# Side-chain replacements in a minibinder for FwdD

The target was the putative formylmethanofuran dehydrogenase subunit D (FwdD).

Target sequence: MPETQFILITGRSTKQGSSAHLGKDAQEYRDEVSTLQMNLKDIEAIGLQDGVQARVTSNYGSIVVKLKKTDIPQGIVFIPYGELSNALIGPDTQATGMPDSKGITVEVGRHD

Starting minibinder: SNNPLVQLMDAIIEAARKGGDLDLLQDLFEGVYPMARAQGDREAVRAYPGAMRRFMRARPAVLRRRRAAQ

Predicted starting complex, target first:
Amino acid sequence: MPETQFILITGRSTKQGSSAHLGKDAQEYRDEVSTLQMNLKDIEAIGLQDGVQARVTSNYGSIVVKLKKTDIPQGIVFIPYGELSNALIGPDTQATGMPDSKGITVEVGRHD
Amino acid sequence: SNNPLVQLMDAIIEAARKGGDLDLLQDLFEGVYPMARAQGDREAVRAYPGAMRRFMRARPAVLRRRRAAQ
């Protein structure tokens, strides 16, 4: 895959899902669902830094996220399920028999 | 295997063996199956149940001990 292309995985965030709604405000939720988790070597390879904003683009749309370095395999990025991740996946928010998206490949680059 | 999704599952399993963030790795692993289905990747779909079992066993005693010590 090109250096700027990654496999996007989205879904619930096991760490964050259960406690946020009990005593947390909407800003904490918005931060969680607008954070893209990515291997540090991949962040550096595309010329960015941990903690900066990045543009994520799929065949269906484009969003702005904050990068967070984590220990996931290179070539993979993760964002919790939410309005931003839905914009990348398209009108069917799940792989509900719409294979024309070719899965969840995204481009990650500078936010201008 | 040269299949990219099978290689991805193997990479996630290896990260789990090394003591990576298991919650994140499990979230990642569970995302592979819908992607394999959507792509019509029969090899990856077939490989998924066994790979999931390997992932669950790869969750090291270190992480079980860490949870038990809390």
């Amino acid at each position: 895959m090109p250096e700027t292309q990654f496999i996007l995985i989205t879904g619930r965030s096991t760490k964050q899902g259960s406690s946020a709604h009990l005593g947390k405000d909407a800003q904490e939720y918005r931060d969680e669902v607008s954070t893209l988790q990515m291997n540090l070597k991949d962040i550096e390879a595309i010329g960015l830094q941990d903690g900066v904003q990045a543009r994520v683009t799929s065949n269906y749309g484009s969003i702005v996220v904050k990068l967070k370095k984590t220990d996931i395999p290179q070539g993979i990025v993760f964002i919790p399920y939410g309005e931003l991740s839905n914009a990348l996946i398209g009108p069917d928010t799940q792989a509900t028999g719409m294979p024309d998206s070719k899965g969840i490949t995204v481009e990650v680059g500078r936010h201008d | 295997s040269n299949n990219p999704l099978v290689q991805l599952m193997d990479a996630i399993i290896e990260a789990a063996r090394k003591g990576g963030d298991l919650d994140l790795l499990q979230d990642l692993f569970e995302g592979v199956y819908p992607m394999a289905r959507a792509q019509g990747d029969r090899e990856a779909v077939r490989a998924y149940p066994g790979a999931m079992r390997r992932f669950m066993r790869a969750r090291p005693a270190v992480l079980r001990r860490r949870r038990a010590a809390q």

All structures and binding effects described here were computed, and none was measured experimentally.

The first variant, Asp21→Trp/Leu24→Trp/Leu28→Val, changed a loop residue and two leucines in the binder's helix 2. The starting design had no reliable placement on the target, so its contacts were unknown. The variant was predicted to bind more loosely than the template, meaning the best design so far. It could not be placed reliably either, leaving the cause open.

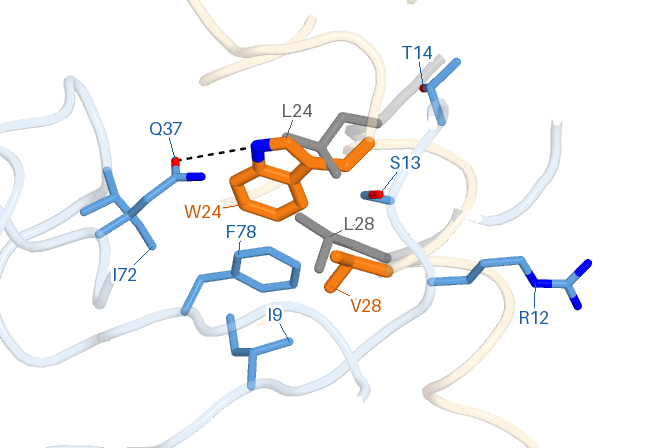
Leu24→Trp/Leu28→Val near target Ile9, Ile72 and Phe78, with the old binder laid onto the new pose, old side chains gray, new ones orange and target residues blue. In every panel, a dashed line is a polar contact in that particular model; the description keeps to bonds found in a majority of the models.

Ile12→Arg/Asp23→Gly/Val32→Ala altered one position in helix 1 and two in helix 2. These replacements reduced predicted affinity. There were no dependable contacts to explain why, although glycine generally destabilizes helices.

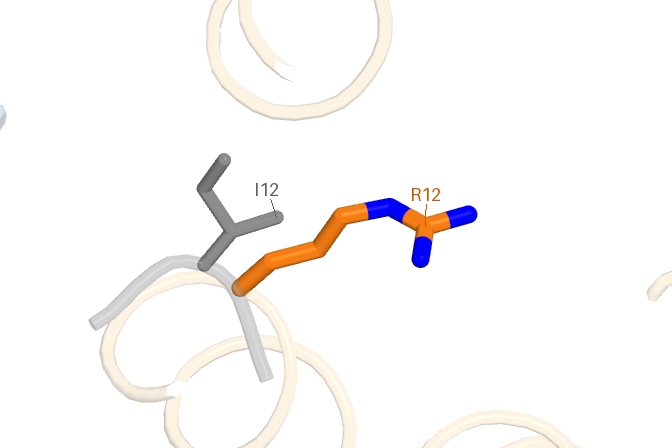
Ile12→Arg, with the old binder laid onto the new pose and no target residue near enough to draw.

Asp27→Tyr exchanged a small acid in helix 2 for an aromatic ring. Computed affinity declined from the template's, and the binder's placement remained uncertain.

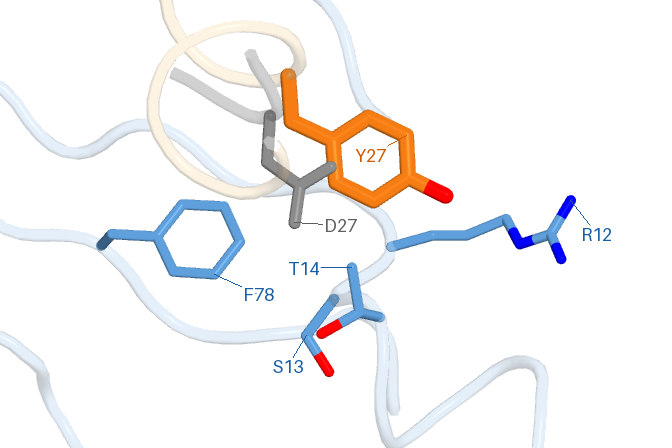
Asp27→Tyr near target Arg12, Ser13, Thr14 and Phe78.

Asp21→Ile/Leu25→Lys/Met35→Trp made the loop more hydrophobic and added a charge and a large ring to helix 2. In this variant, modelled binding was weaker, again with no trustworthy structure to interpret.

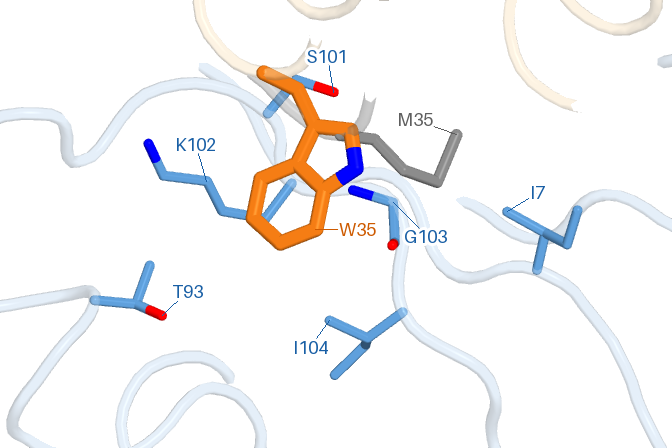
Met35→Trp near target Ile7, Lys102 and Gly103.

Ala15→Leu lengthened a nonpolar side chain in helix 1. This variant was expected to bind more tightly, and it became the template. The binder now took a defined position, with Leu15 against target Asp71, Ile72 and Pro73. Leucine probably reached a loop surface that alanine was too short to cover.

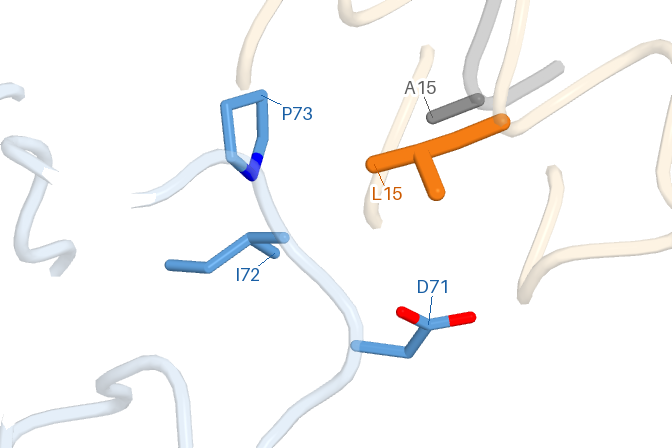
Ala15→Leu beside target Asp71, Ile72 and Pro73.

Asp23→Glu extended a helix 2 acid that rested against target Thr14. Predicted binding was about the same, so the template was kept. Glutamate still met Thr14, suggesting that either length fitted, while binder Asp27 lost contact with target Phe78.

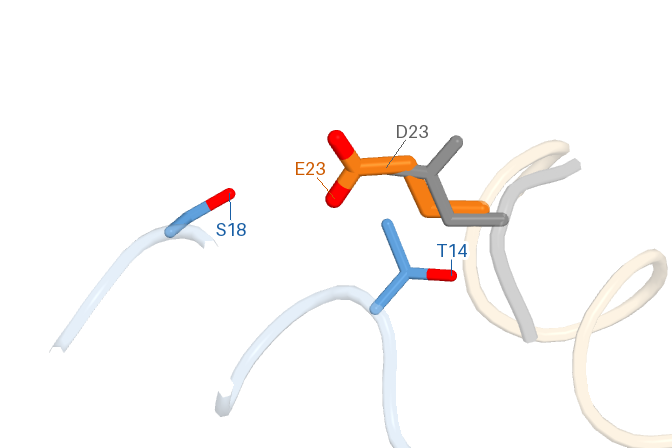
Asp23→Glu near target Thr14 and Ser18.

Leu28→Phe/Pro34→Glu/Met35→Leu changed three helix 2 residues. Leu28 had nestled among target Ile9, Ile72, Ile76 and Phe78, Pro34 against target Met98, and Met35 against target Ile7 and Ile9. Together the replacements lowered predicted affinity. The binder's position became uncertain. A rigid ring at 28 may have fitted the hydrophobic patch poorly, but its effect was not isolated.

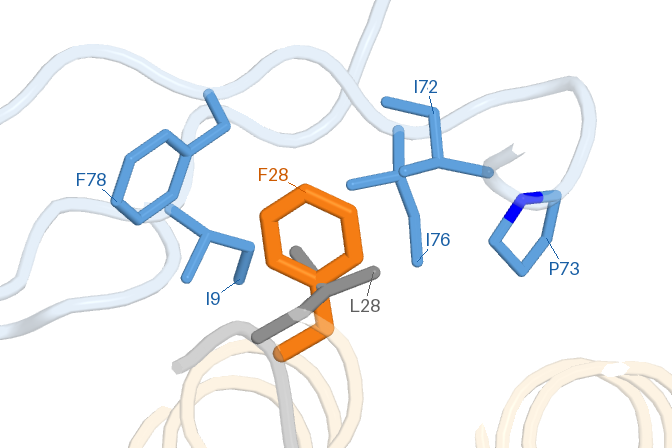
Leu28→Phe among target Ile9, Ile72, Ile76 and Phe78.

Glu30→Thr replaced the helix 2 residue that formed a salt bridge with target Arg12. Computed affinity fell below the template's. No reliable binding arrangement remained, plausibly because short, neutral threonine could not supply that charge pairing.

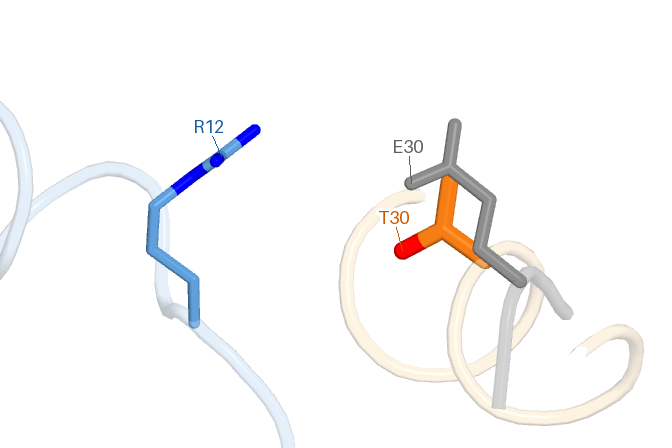
Glu30→Thr near target Arg12.

Asp23→Pro returned to the binder's contact with target Thr14. Modelled binding was about as strong as before, and the template stayed. Proline only grazed Thr14, while binder Met35 gained contact with target Gly103 and binder Ala38 with target Lys102. The acid seemed dispensable, and proline is often tolerated near the start of a helix.

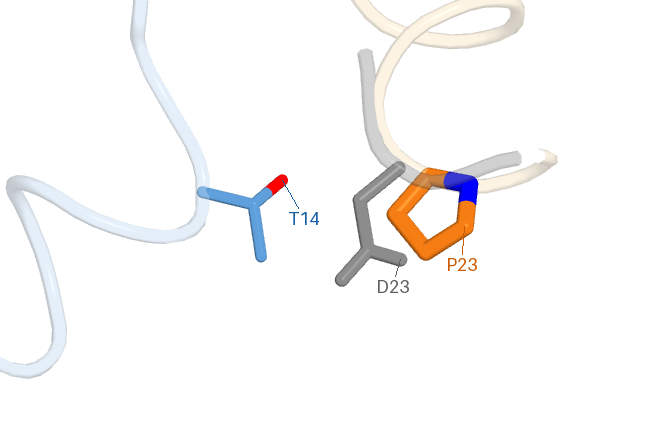
Asp23→Pro near target Thr14.

Next came Leu24→Gln/Gly31→Phe/Arg64→Ser. In helix 2, Leu24 had lain against target Gln37, Thr70 and Ile72, and Gly31 had brushed target Ile9. Arg64, in helix 3, had no consistent target partner. The variant was expected to bind far less tightly. It lost its defined placement, perhaps because phenylalanine needed room that glycine had not, although the other replacements may have contributed.

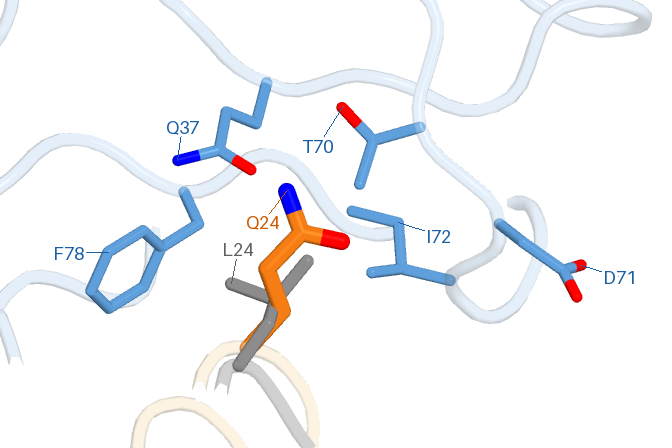
Leu24→Gln near target Gln37, Thr70 and Ile72, with the variant laid onto the earlier design's pose.

Leu8→Gly/Asp23→Leu/Asp27→Phe involved both contacting helices. Leu8, in helix 1, had touched target Pro73 and Ile76. Both aspartates had met target Thr14, with Asp27 hydrogen bonding to its backbone and side chain and also touching target Ser13 and Phe78. Predicted binding was far looser, with no dependable placement. Losing the leucine side chain and losing the hydrogen bonds were both possible causes.

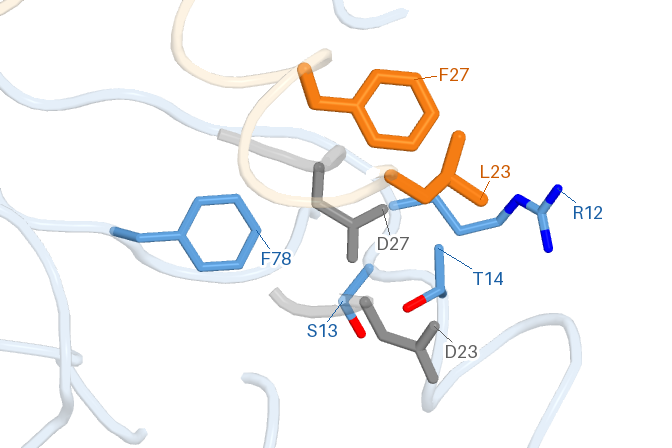
Asp23→Leu/Asp27→Phe near target Arg12, Ser13, Thr14 and Phe78.

Asp27→Tyr was then tried on the Leu15 template, where the aspartate made those hydrogen bonds to target Thr14. The replacement was roughly neutral for predicted affinity and was not kept. The binder shifted, with Tyr27 lying against target Ile9, Thr10, Gly11 and Phe78 and hydrogen bonding to the Thr10 backbone, while binder Asp23 left target Thr14. The new contacts apparently offset the old. The same replacement had been unfavorable in the starting design, so its effect depended on context.

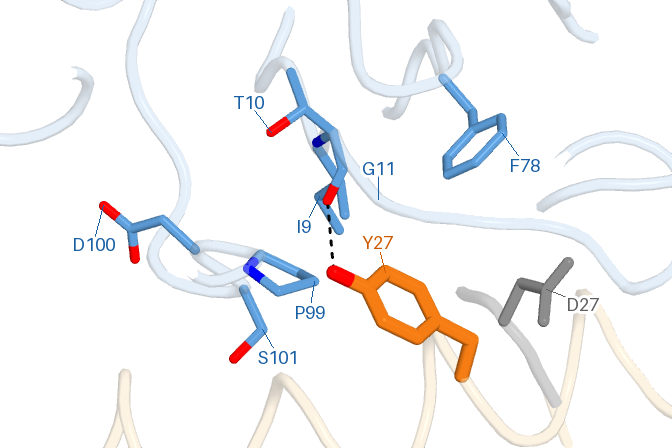
Asp27→Tyr near target Ile9, Thr10, Gly11 and Phe78.

Ile12→Val/Phe29→Leu/Met35→Thr made three side chains smaller. Ile12 had touched target Pro73, Met35 had touched target Ile7 and Ile9, and Phe29 in helix 2 had no lasting target contact. Computed affinity improved greatly, and all three replacements joined the template. Val12 kept its Pro73 contact and Thr35 its Ile9 contact, while binder Leu8 gained target Ile9 and binder Asp27 lost target Phe78. Smaller side chains may have let the helices seat better, but these modest contact changes did not explain so large a gain, and no single replacement could be credited.

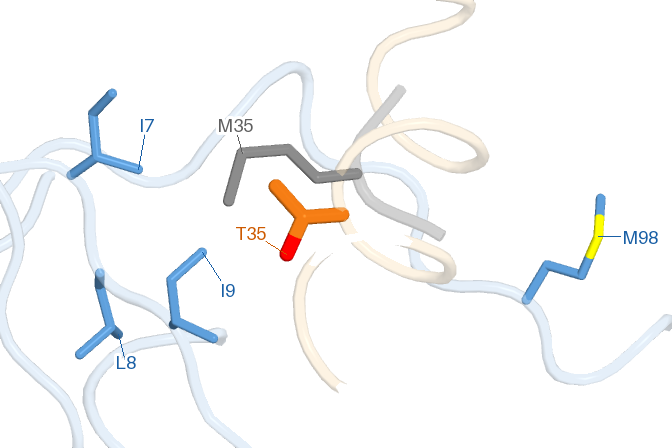
Met35→Thr near target Ile7, Leu8, Ile9 and Met98.

Leu28→Thr changed the residue set among target Ile9, Ile72, Ile76 and Phe78. In this variant, modelled binding was weaker. Threonine only skimmed all four, although binder Leu24 picked up target Gln37 and binder Asp27 regained target Phe78. It was probably too short and polar for this hydrophobic patch.

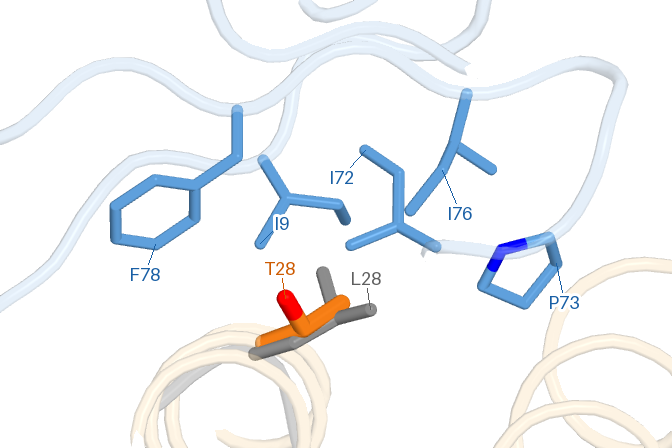
Leu28→Thr among target Ile9, Ile72, Ile76 and Phe78.

Leu8→Tyr put a ring where leucine had contacted target Ile9, Pro73 and Ile76. The variant was expected to bind much less tightly. Tyrosine instead met target Ile7, Gly75 and Ile76, hydrogen bonding to the Gly75 backbone. Binder Leu28 gained target Pro73, but the salt bridge from binder Glu30 to target Arg12 disappeared. The larger side chain may have disturbed the wider fit by more than a new hydrogen bond could repay.

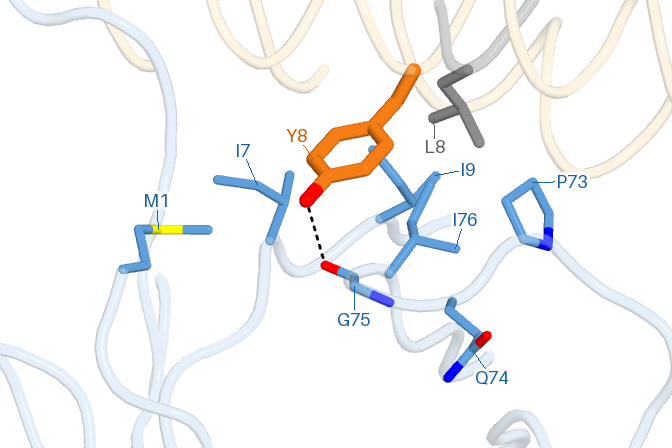
Leu8→Tyr near target Ile7, Pro73, Gly75 and Ile76.

Leu24→Ser/Asp27→Tyr/Leu28→Met reworked the face of helix 2. Leu24 had touched target Thr70 and Ile72, Asp27 target Ser13 and Thr14, and Leu28 the hydrophobic patch. Predicted binding was essentially unchanged, and the template was retained. The binder moved, leaving Ser24 in faint contact with target Thr14 and Gln37, Tyr27 against target Arg12, Ser13 and Thr14, and Met28 against target Ile72 and Phe78. Binder Val12 and Leu15 left target Pro73, and binder Leu8 took over from Leu15 at target Ile72. Flexible, nonpolar methionine may have helped make this alternative fit comparable.

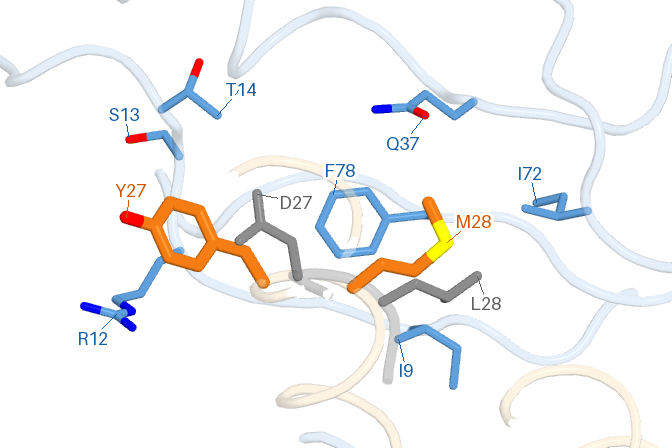
Asp27→Tyr/Leu28→Met near target Arg12, Ser13, Thr14, Ile72 and Phe78.

Gly31→Lys added a long, charged side chain where helix 2 lightly touched target Ile9 and Thr10. The replacement sharply reduced predicted affinity, and the binder could no longer be placed with confidence. Together with the earlier variant containing Phe31, this suggested that the helix passed too close to the target to allow a large residue here.

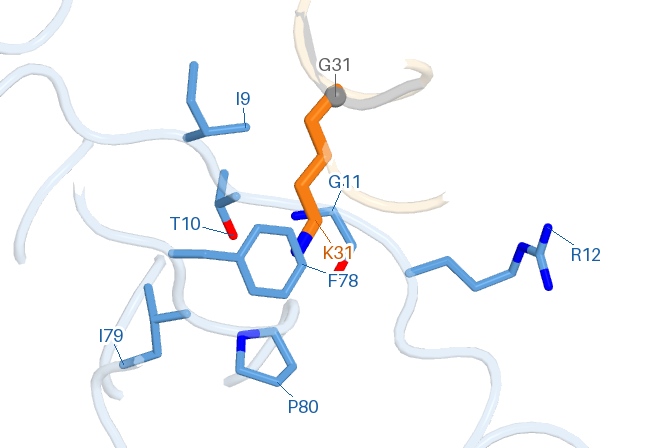
Gly31→Lys near target Ile9, Thr10, Gly11 and Phe78, with the variant laid onto the earlier design's pose.

Val32→Leu added one carbon to a helix 2 residue that grazed target Ile9. Computed affinity rose greatly, and the replacement was kept. Leu32 made only light contact with target Ile9 and Ile76, but the binder shifted. Its Leu24 reached target Phe78, its Pro34 met target Lys102, and its Thr35 hydrogen bonded to the backbone of target Gly103. Binder Leu8 gave up target Ile9 and Pro73, and binder Asp23 left target Thr14. The gain probably came more from this repositioning than from leucine's own contacts.

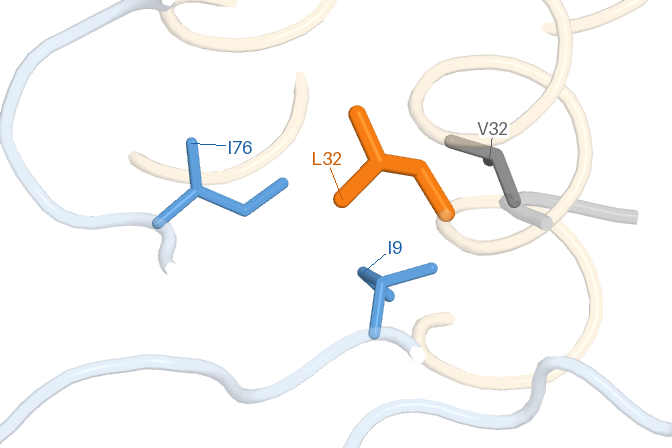
Val32→Leu near target Ile9 and Ile76.

The best design overall carried Ile12→Val/Ala15→Leu/Phe29→Leu/Val32→Leu/Met35→Thr. It had a confidently modelled interface and was predicted to bind far better than the start.

Final sequence: SNNPLVQLMDAVIELARKGGDLDLLQDLLEGLYPTARAQGDREAVRAYPGAMRRFMRARPAVLRRRRAAQ

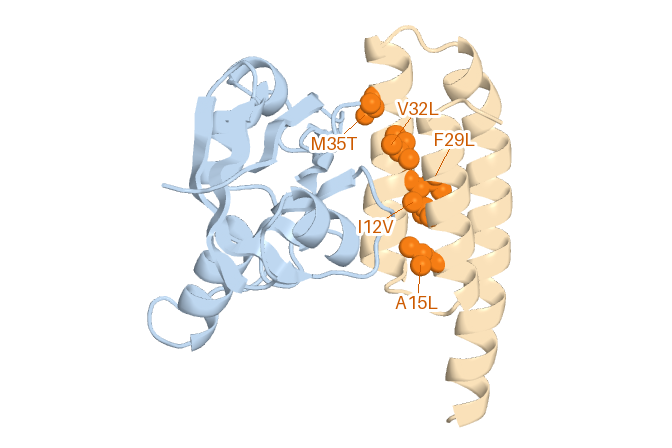
The whole final complex, with the target pale blue, the binder pale orange and side chains that differ from the start as orange spheres.

Against FwdD, the predictions favored two helices presenting mostly small to medium nonpolar side chains. In binder helix 2, Leu28 covered target Ile9, Ile72, Ile76 and Phe78, flanked by Leu24 and Leu32. In helix 1, Leu15 covered the target loop from Asp71 to Pro73, Ala11 and Val12 met target Pro73, and Leu8 met target Ile76. At the edge, binder Pro34 and Ala38 rested on target Lys102, and Thr35 supplied a hydrogen bond to target Gly103.

The predictions also favored glutamate over threonine at binder position 30, although its salt bridge was not among the final design's established contacts. Position 23 tolerated glutamate or proline, and position 27 tolerated tyrosine once Leu15 was present. The changes they disfavored most clearly were a large side chain at 31, tyrosine at 8, and a short polar residue at 28.